# Design review: a nanobody against a Methanohalophilus TPR protein

The surface under review belongs to a TPR repeat-containing protein from Methanohalophilus, and the sequence shown may be just one domain of it. The binder, a nanobody, covers the target's N-terminal tip, the faces of neighbouring helices and a loop between helices. Aromatic and aliphatic side chains mingle there with amides and acids.

Target sequence: MEGMAAEKWFQLGFHAEYPEDKIRCYSRVLEVEKDSLIWDNEAIALVWTNKGIAHSDLTEYQEAIRCFDHALELDGNNPDIWYNRGIVYS

Starting nanobody: QVKLQESGGGLVQPGGSLRLSCASSVPLSRFNAMGWYRQAPGKQRELVAGILRSGSTNYADSVKGRFTISRDDAKNTVFLQMNSLTTEDTAVYYCNALEIEGRDILDYWGQGTQVTVSS

This is the structural model for those sequences.
Amino acid sequence: MEGMAAEKWFQLGFHAEYPEDKIRCYSRVLEVEKDSLIWDNEAIALVWTNKGIAHSDLTEYQEAIRCFDHALELDGNNPDIWYNRGIVYS
Amino acid sequence: QVKLQESGGGLVQPGGSLRLSCASSVPLSRFNAMGWYRQAPGKQRELVAGILRSGSTNYADSVKGRFTISRDDAKNTVFLQMNSLTTEDTAVYYCNALEIEGRDILDYWGQGTQVTVSS
């Protein structure tokens, strides 16, 4: 198990120029973080949030909402997640 | 500037014990999680134990029951108590911390401390 894989994929996604690349990288984080002992729910919720924002940037609003809902399952009182979800409906 | 400094490594006989320390230059409350990794000669670095800000702990199967991770927030220090050591525990042990900053997740690493289990 290599916890550095999740961090490396996250950084690639965070710094990627295009939303399609962000989504690819964040999806990889979500696949490999299951083997991490130190990625907590807040960190995982942030990955879902960032993936949702990238989907929203591509006007993929159903996918964005699904991502934000995953984030809220992990961090349900986070106002930033609710804010991003709300923007989709504006 | 965040700095992590490991200590407590050394030479120990099989069946022995060691306690590793990781001192942080900043309060541990900044970090969402901290953990210990190890890298044995010819192997990839592997996660050994983690402790979340909540206090929840997790362990690799190979160390469960023998190693205990803990933290002392007043001393800005995370510990790894290693009991019942075997030669397969020989490795460089690294302290690691994760910090959420805005929409970024940052990681910090110490320089490592050598643990050698040998007759």

Every structure and every change in binding described here is computed, not measured. Numbering runs sequentially along each chain and follows no antibody scheme. Each step mutates the binder and is compared with the working design, the best one so far.

## 1. Glutamine in place of Asn32

The binder's Asn32, in CDR1, hydrogen-bonds to the target's Glu42. With glutamine, predicted affinity worsens sharply. The variant has no reliable pose, so its contacts cannot be read. One extra methylene may carry the amide past its partner.

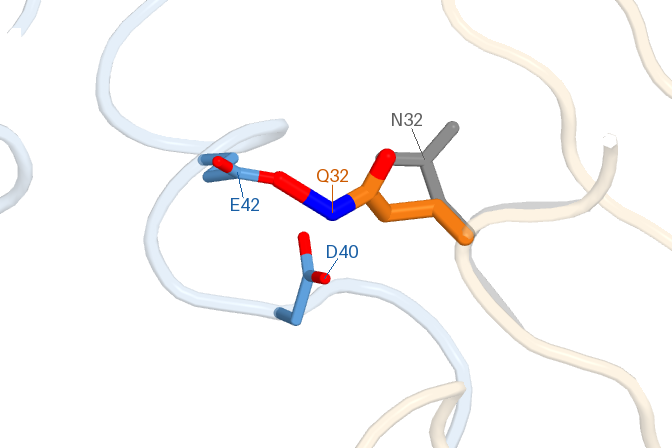
Glutamine in place of Asn32 near the target's Asp40 and Glu42, with the old side chain gray, the new one orange and target residues blue. Here and below, any dashes link polar atoms that lie close in one sampled model; the text follows the consensus of the predictions, so the two can differ.

## 2. Tryptophan in place of Ile105

Ile105, in CDR3, rests against the target's Phe10, Trp39, Ala43 and Leu46, while its backbone hydrogen-bonds to the target's Gln11. Tryptophan leaves predicted affinity severely compromised. No trustworthy pose emerges, and the likely cause is an indole too bulky for this hydrophobic pocket.

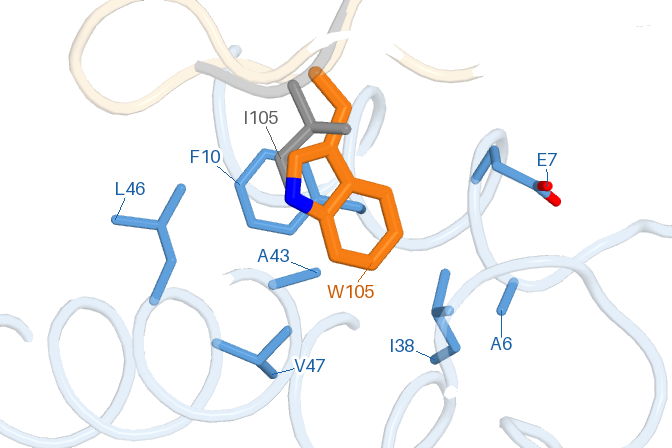
Tryptophan in place of Ile105, with target residues including Phe10, Ala43 and Leu46.

## 3. Methionine in place of Asp104

Asp104, in CDR3, hydrogen-bonds to the target's Gln11 and lies against its Phe14. The computed binding call for methionine is essentially unchanged, and the mutation is not kept. The ring contact survives but the hydrogen bond goes. Shedding a charge beside an aromatic ring may offset that loss.

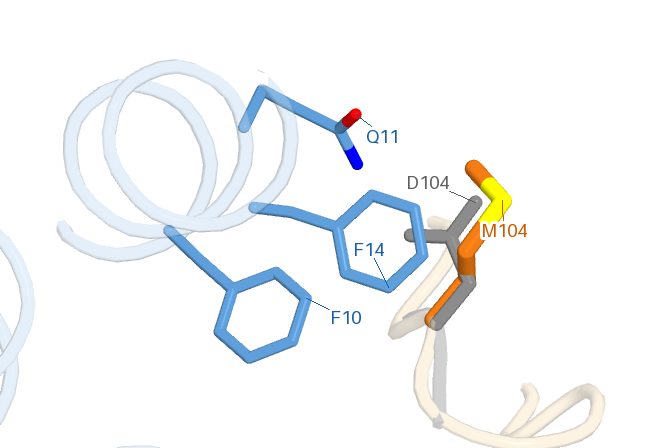
Methionine in place of Asp104 beside the target's Phe10, Gln11 and Phe14.

## 4. Glycine in place of Leu98

Leu98, in CDR3, touches the target's Glu7, Ile38 and Trp39. Glycine is predicted to make the binder far less potent at binding. The pose is uncertain, but deleting the side chain probably leaves a cavity against the target's loop and may also loosen CDR3.

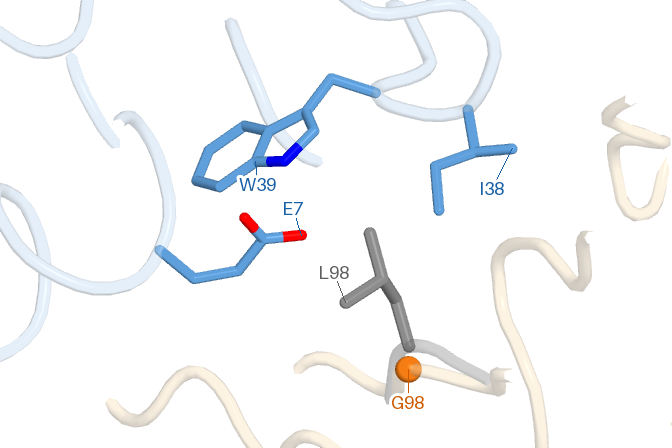
Glycine in place of Leu98, laid onto the earlier design's pose, with the target's Glu7, Ile38 and Trp39.

## 5. Threonine in place of Asn32

The binder's Asn32 still holds its hydrogen bond to the target's Glu42. The threonine variant is flagged as probably looser in the prediction. Its placement is too uncertain to inspect. A shorter, branched side chain may be unable to reach the acid as asparagine does.

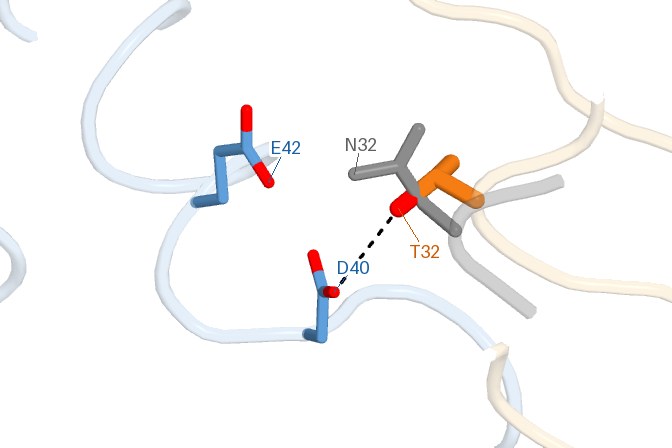
Threonine in place of Asn32 near the target's Asp40 and Glu42.

## 6. Asparagine in place of Asp104

Consider an amide for the binder's Asp104, which bonds to the target's Gln11 and leans on its Phe14. Predicted affinity is raised, and this becomes the working design. Asparagine keeps both contacts with nearly the same shape. The gain plausibly comes from dropping a negative charge against an acidic target without giving up the hydrogen bond, as methionine does.

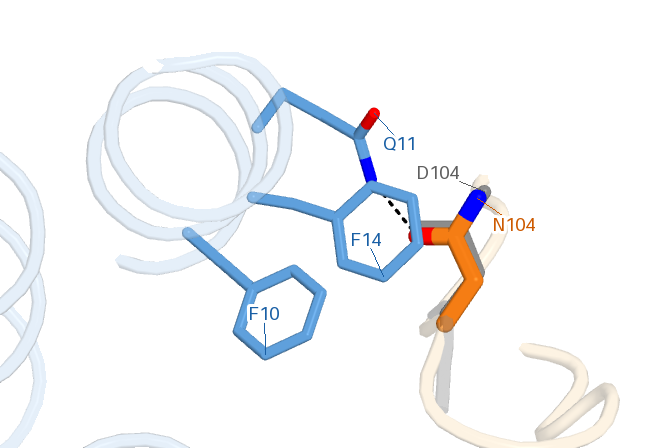
Asparagine in place of Asp104 beside the target's Phe10, Gln11 and Phe14.

## 7. Glutamine in place of Asn32, with Asn104 present

This mutation returns on the updated binder, where Asn32 again bonds to the target's Glu42. Predicted affinity worsens. This time there is a readable pose, in which glutamine only grazes the target's Asp40 and Glu42.

The binder's Trp109 picks up the target's Met4, but its Leu47 and Leu52 lose the target's Ser36 and Ile38, respectively. The longer amide appears unable to reproduce asparagine's bond.

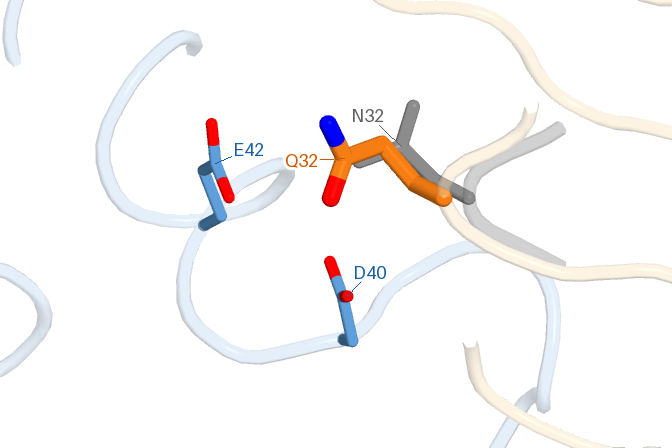
Glutamine in place of Asn32 in the Asn104 design, near the target's Asp40 and Glu42.

## 8. Leucine in place of Asn32

Leucine is close in size to the binder's Asn32, whose amide bonds to the target's Glu42. Affinity is predicted to be badly compromised, and no dependable pose is found. A hydrocarbon cannot donate a hydrogen bond and would shield nearby acids from water, so size alone seems insufficient here.

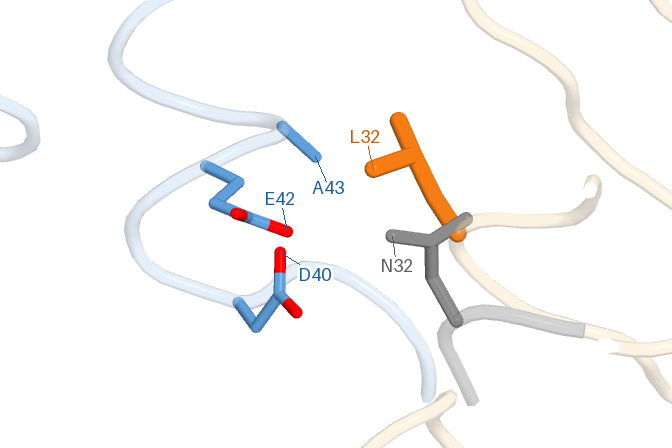
Leucine in place of Asn32 near the target's Asp40, Glu42 and Ala43.

## 9. Lysine in place of Asn104

The binder's Asn104 bonds to the target's Gln11 and touches its Phe14. For lysine, the computed call is greatly weakened binding. The ring contact remains and the hydrogen bond disappears. Elsewhere, the binder's Trp109 meets the target's Met4, and its Asp107 comes close to the like-charged Glu7 of the target.

That repulsion and the missing bond may both contribute. A positive charge at this position does not appear to benefit from the target's overall acidity.

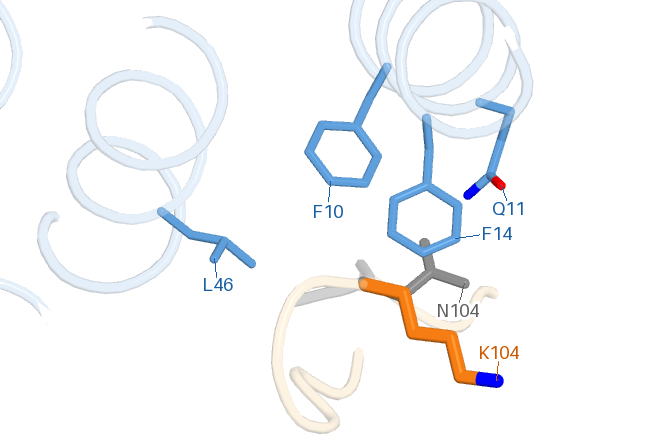
Lysine in place of Asn104 with the target's Phe10, Gln11, Phe14 and Leu46.

## 10. Serine in place of Asp107

Asp107, in CDR3, lies against the target's Glu7. Serine is predicted to make the binder more potent at binding, and it joins the working design. It stays against that glutamate and now hydrogen-bonds to it. The binder's Arg53 also gains a salt bridge to the target's Glu42, while its Leu47 loses the target's Ser36.

Replacing an acid that faces another acid with a small neutral donor is the likeliest source of the gain.

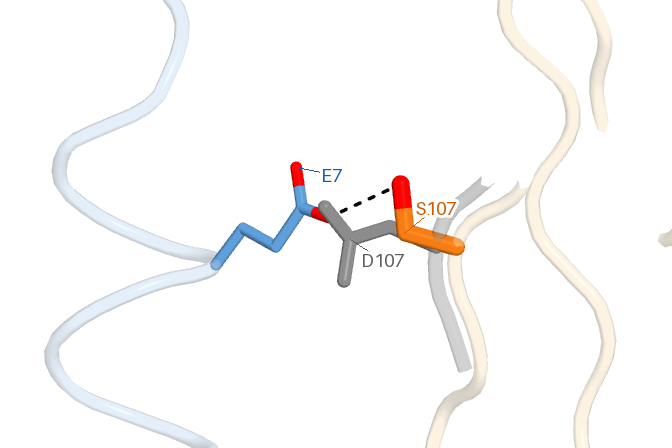
Serine in place of Asp107 beside the target's Glu7.

## 11. Glycine in place of Ala33

Ala33, in CDR1, sets its methyl group against the target's Ile38. The glycine variant is flagged as probably tighter in the prediction and is carried forward. Glycine hardly reaches that isoleucine, but the binder's neighbouring Asn32 now settles against the target's Asp40.

The binder also loses Tyr37's contact with the target's Ile38, Asn58's hydrogen bond to the target's Leu37 backbone, and Ser107's bond to the target's Glu7. The contacts alone do not explain the gain, though extra room or flexibility may help CDR1 seat.

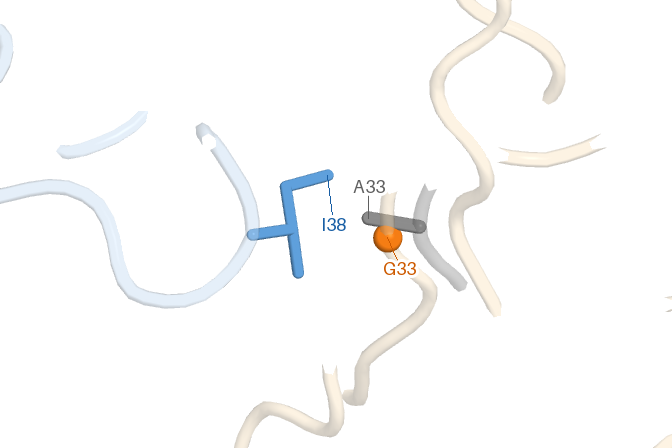
Glycine in place of Ala33 beside the target's Ile38.

## 12. Asparagine in place of Gly33

Consider a larger, polar residue for the binder's Gly33, which only skims the target's Ile38. Predicted affinity is lowered, so glycine stays. The new asparagine touches that isoleucine and hydrogen-bonds to its backbone and to the target's Asp40. The binder's Ser107 also regains its bond to the target's Glu7.

However, the binder's Asn32 loses both its hydrogen bond and its packing with the target's Asp40, and its Leu52 leaves the target's Ile38. The new side chain seems to displace its neighbours from contacts worth more than its own.

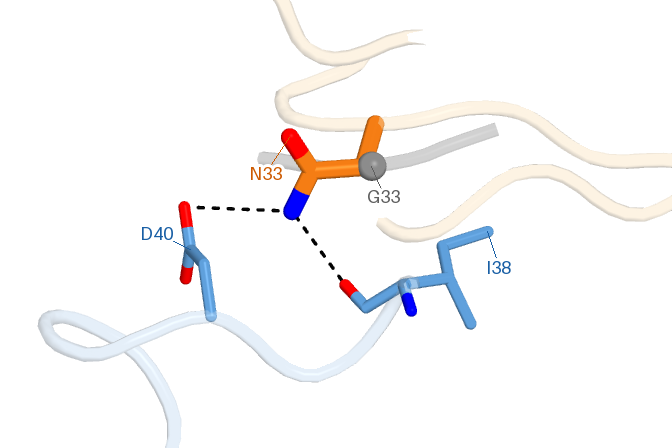
Asparagine in place of Gly33 with the target's Ile38 and Asp40.

## 13. Aspartate in place of Ile105

The binder's Ile105 fills the pocket formed by the target's Phe10, Trp39, Ala43 and Leu46, and its backbone bonds to the target's Gln11. With aspartate, predicted affinity worsens drastically. The pose shifts, leaving the new residue in only faint contact with that glutamine.

The binder's Asn32 loses its bond to the target's Glu42, and its Ile100 loses the target's Glu42 and Leu46. Burying a carboxylate in this pocket is probably costly enough to unseat the surrounding interface.

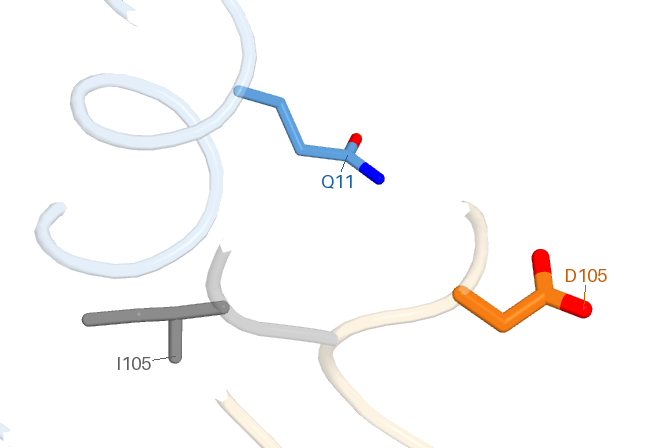
Aspartate in place of Ile105 near the target's Gln11, with the old binder laid onto the new pose.

## 14. Phenylalanine in place of Leu52

Leu52, in CDR2, lies over the target's Ile38 and Asp40. Phenylalanine leaves predicted affinity about unaltered, and leucine is retained. The ring keeps those contacts and reaches the target's Trp39, while the binder's Ser107 bonds to the target's Glu7 again. This position seems to have room for a larger hydrophobic group without rewarding it.

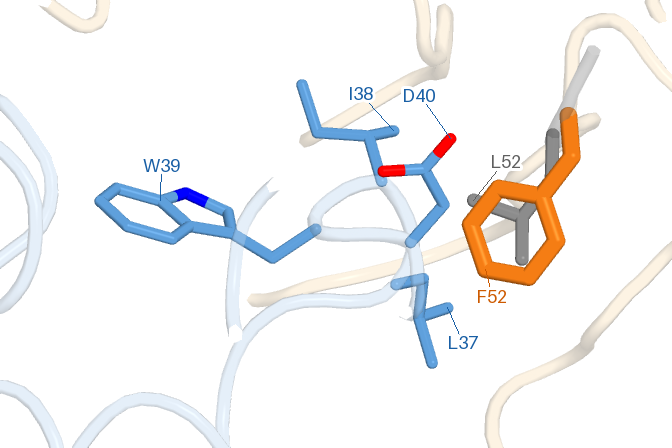
Phenylalanine in place of Leu52 against the target's Leu37, Ile38, Trp39 and Asp40.

## 15. Asparagine in place of Ile105

Here a neutral amide replaces the binder's Ile105, which contacts the target's Phe10, Trp39, Ala43 and Leu46. The computed call is weakened binding. Asparagine still touches the target's Phe10 and Trp39 and keeps the backbone bond to its Gln11. It adds a hydrogen bond to the target's Ala43 backbone but no longer packs against Ala43 or Leu46.

The new bond apparently cannot repay the lost hydrophobic fit, although the penalty is milder than for charged aspartate.

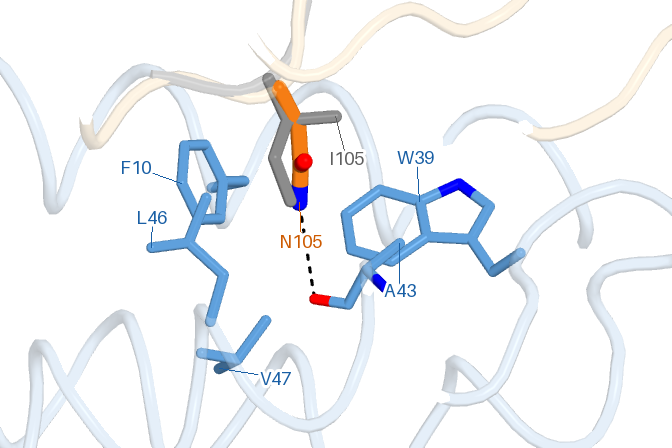
Asparagine in place of Ile105 among the target's Phe10, Trp39, Ala43, Leu46 and Val47.

## 16. Serine in place of Tyr59

Tyr59, in CDR2, only brushes the target's Leu37. Serine is predicted to leave the binder about equally potent at binding and is not adopted. It makes the same marginal contact, which suggests that the aromatic ring contributes little to this interface.

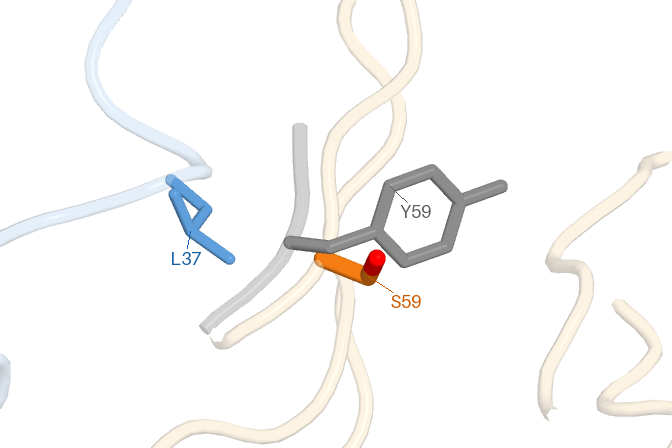
Serine in place of Tyr59 near the target's Leu37.

## 17. Threonine in place of Asn104

The binder's Asn104 pairs a hydrogen bond to the target's Gln11 with a contact on its Phe14. The threonine variant is flagged as probably looser in the prediction. It keeps the ring contact but not the bond. Being neutral and polar seems insufficient without the reach and geometry to meet the glutamine.

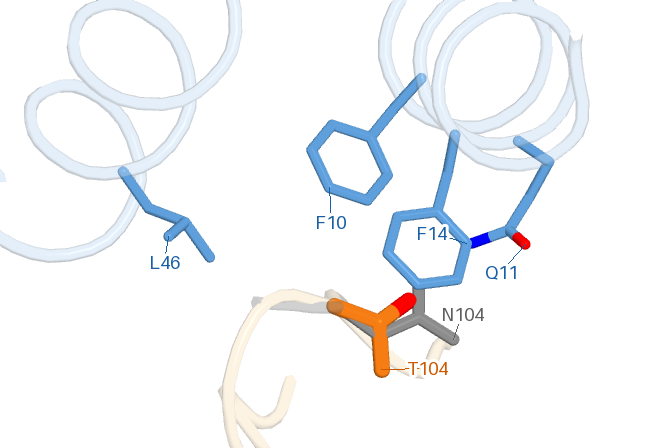
Threonine in place of Asn104 with the target's Phe10, Gln11, Phe14 and Leu46.

## 18. Isoleucine in place of Leu98

Consider an isomer for the binder's Leu98, which now rests on the target's Ile38 and Trp39. Predicted affinity is neither appreciably raised nor lowered, and leucine stays. Isoleucine covers the same residues. Set beside the glycine result, this suggests that hydrophobic volume matters more than the branching pattern.

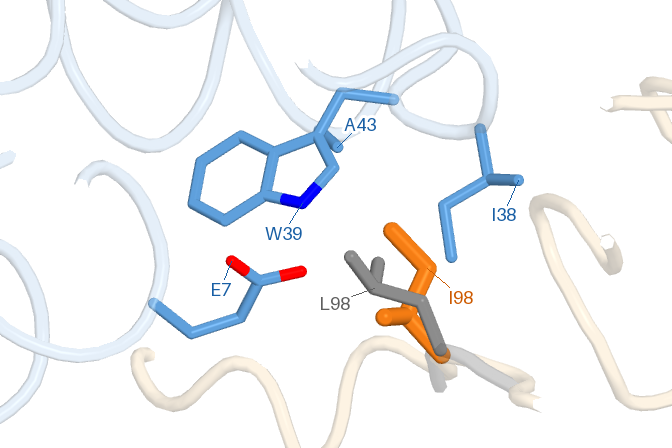
Isoleucine in place of Leu98 with the target's Glu7, Ile38, Trp39 and Ala43.

## 19. Isoleucine in place of Met34

Met34, in CDR1, scarcely touches the target's Ile38. With isoleucine, predicted affinity is roughly maintained, and the working design stands. The contact remains just as faint, as would be expected of a position that usually points into the nanobody's own core.

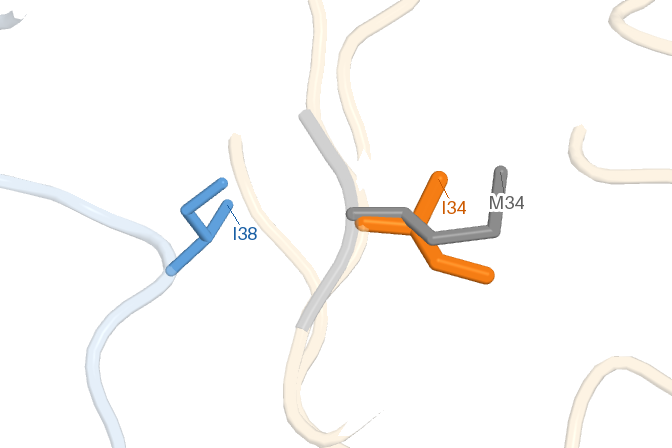
Isoleucine in place of Met34 near the target's Ile38.

## The resulting design

The best design carries asparagine in place of Asp104, serine in place of Asp107 and glycine in place of Ala33. It is predicted to bind far better than the starting nanobody, and its modelled interface is confident.

Final nanobody: QVKLQESGGGLVQPGGSLRLSCASSVPLSRFNGMGWYRQAPGKQRELVAGILRSGSTNYADSVKGRFTISRDDAKNTVFLQMNSLTTEDTAVYYCNALEIEGRNILSYWGQGTQVTVSS

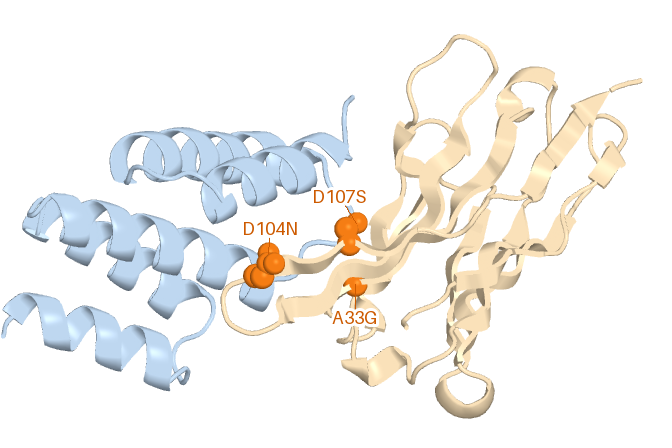
The whole final complex, with the target pale blue, the binder pale orange and side chains that differ from the start shown as orange spheres.

## What this target wants from a binder

The predictions favor a medium-sized hydrophobic anchor in CDR3. Isoleucine at binder position 105 suits the pocket of the target's Phe10, Trp39, Ala43 and Leu46, where tryptophan, aspartate and asparagine all fare worse. Position 98 wants leucine or isoleucine against the target's Ile38 and Trp39, and should not be stripped to glycine.

Around that core, they favor precisely sized neutral donors. Asparagine is preferred at binder position 32, facing the target's Asp40 and Glu42, and at 104, facing its Gln11 and Phe14. Serine is preferred to aspartate at 107, probably for removing the charge near the target's Glu7, since its hydrogen bond comes and goes. Glycine does best of the residues tried at 33, while 34, 52 and 59 tolerate the mutations tested.

Other modelled contacts remain untested by mutation. The binder's Arg53 and Arg103 form salt bridges with the target's Glu42 and Asp80, respectively, and its Ile100 lies on the target's Glu42, Ala43 and Leu46. Framework residues cover the target's N-terminal tip and part of its loop.

On these predictions, the things to avoid are bulk or polarity in the hydrophobic pocket, an acid facing the target's Glu7, lysine at binder position 104, and new hydrogen bonds gained at the expense of a neighbour's fit.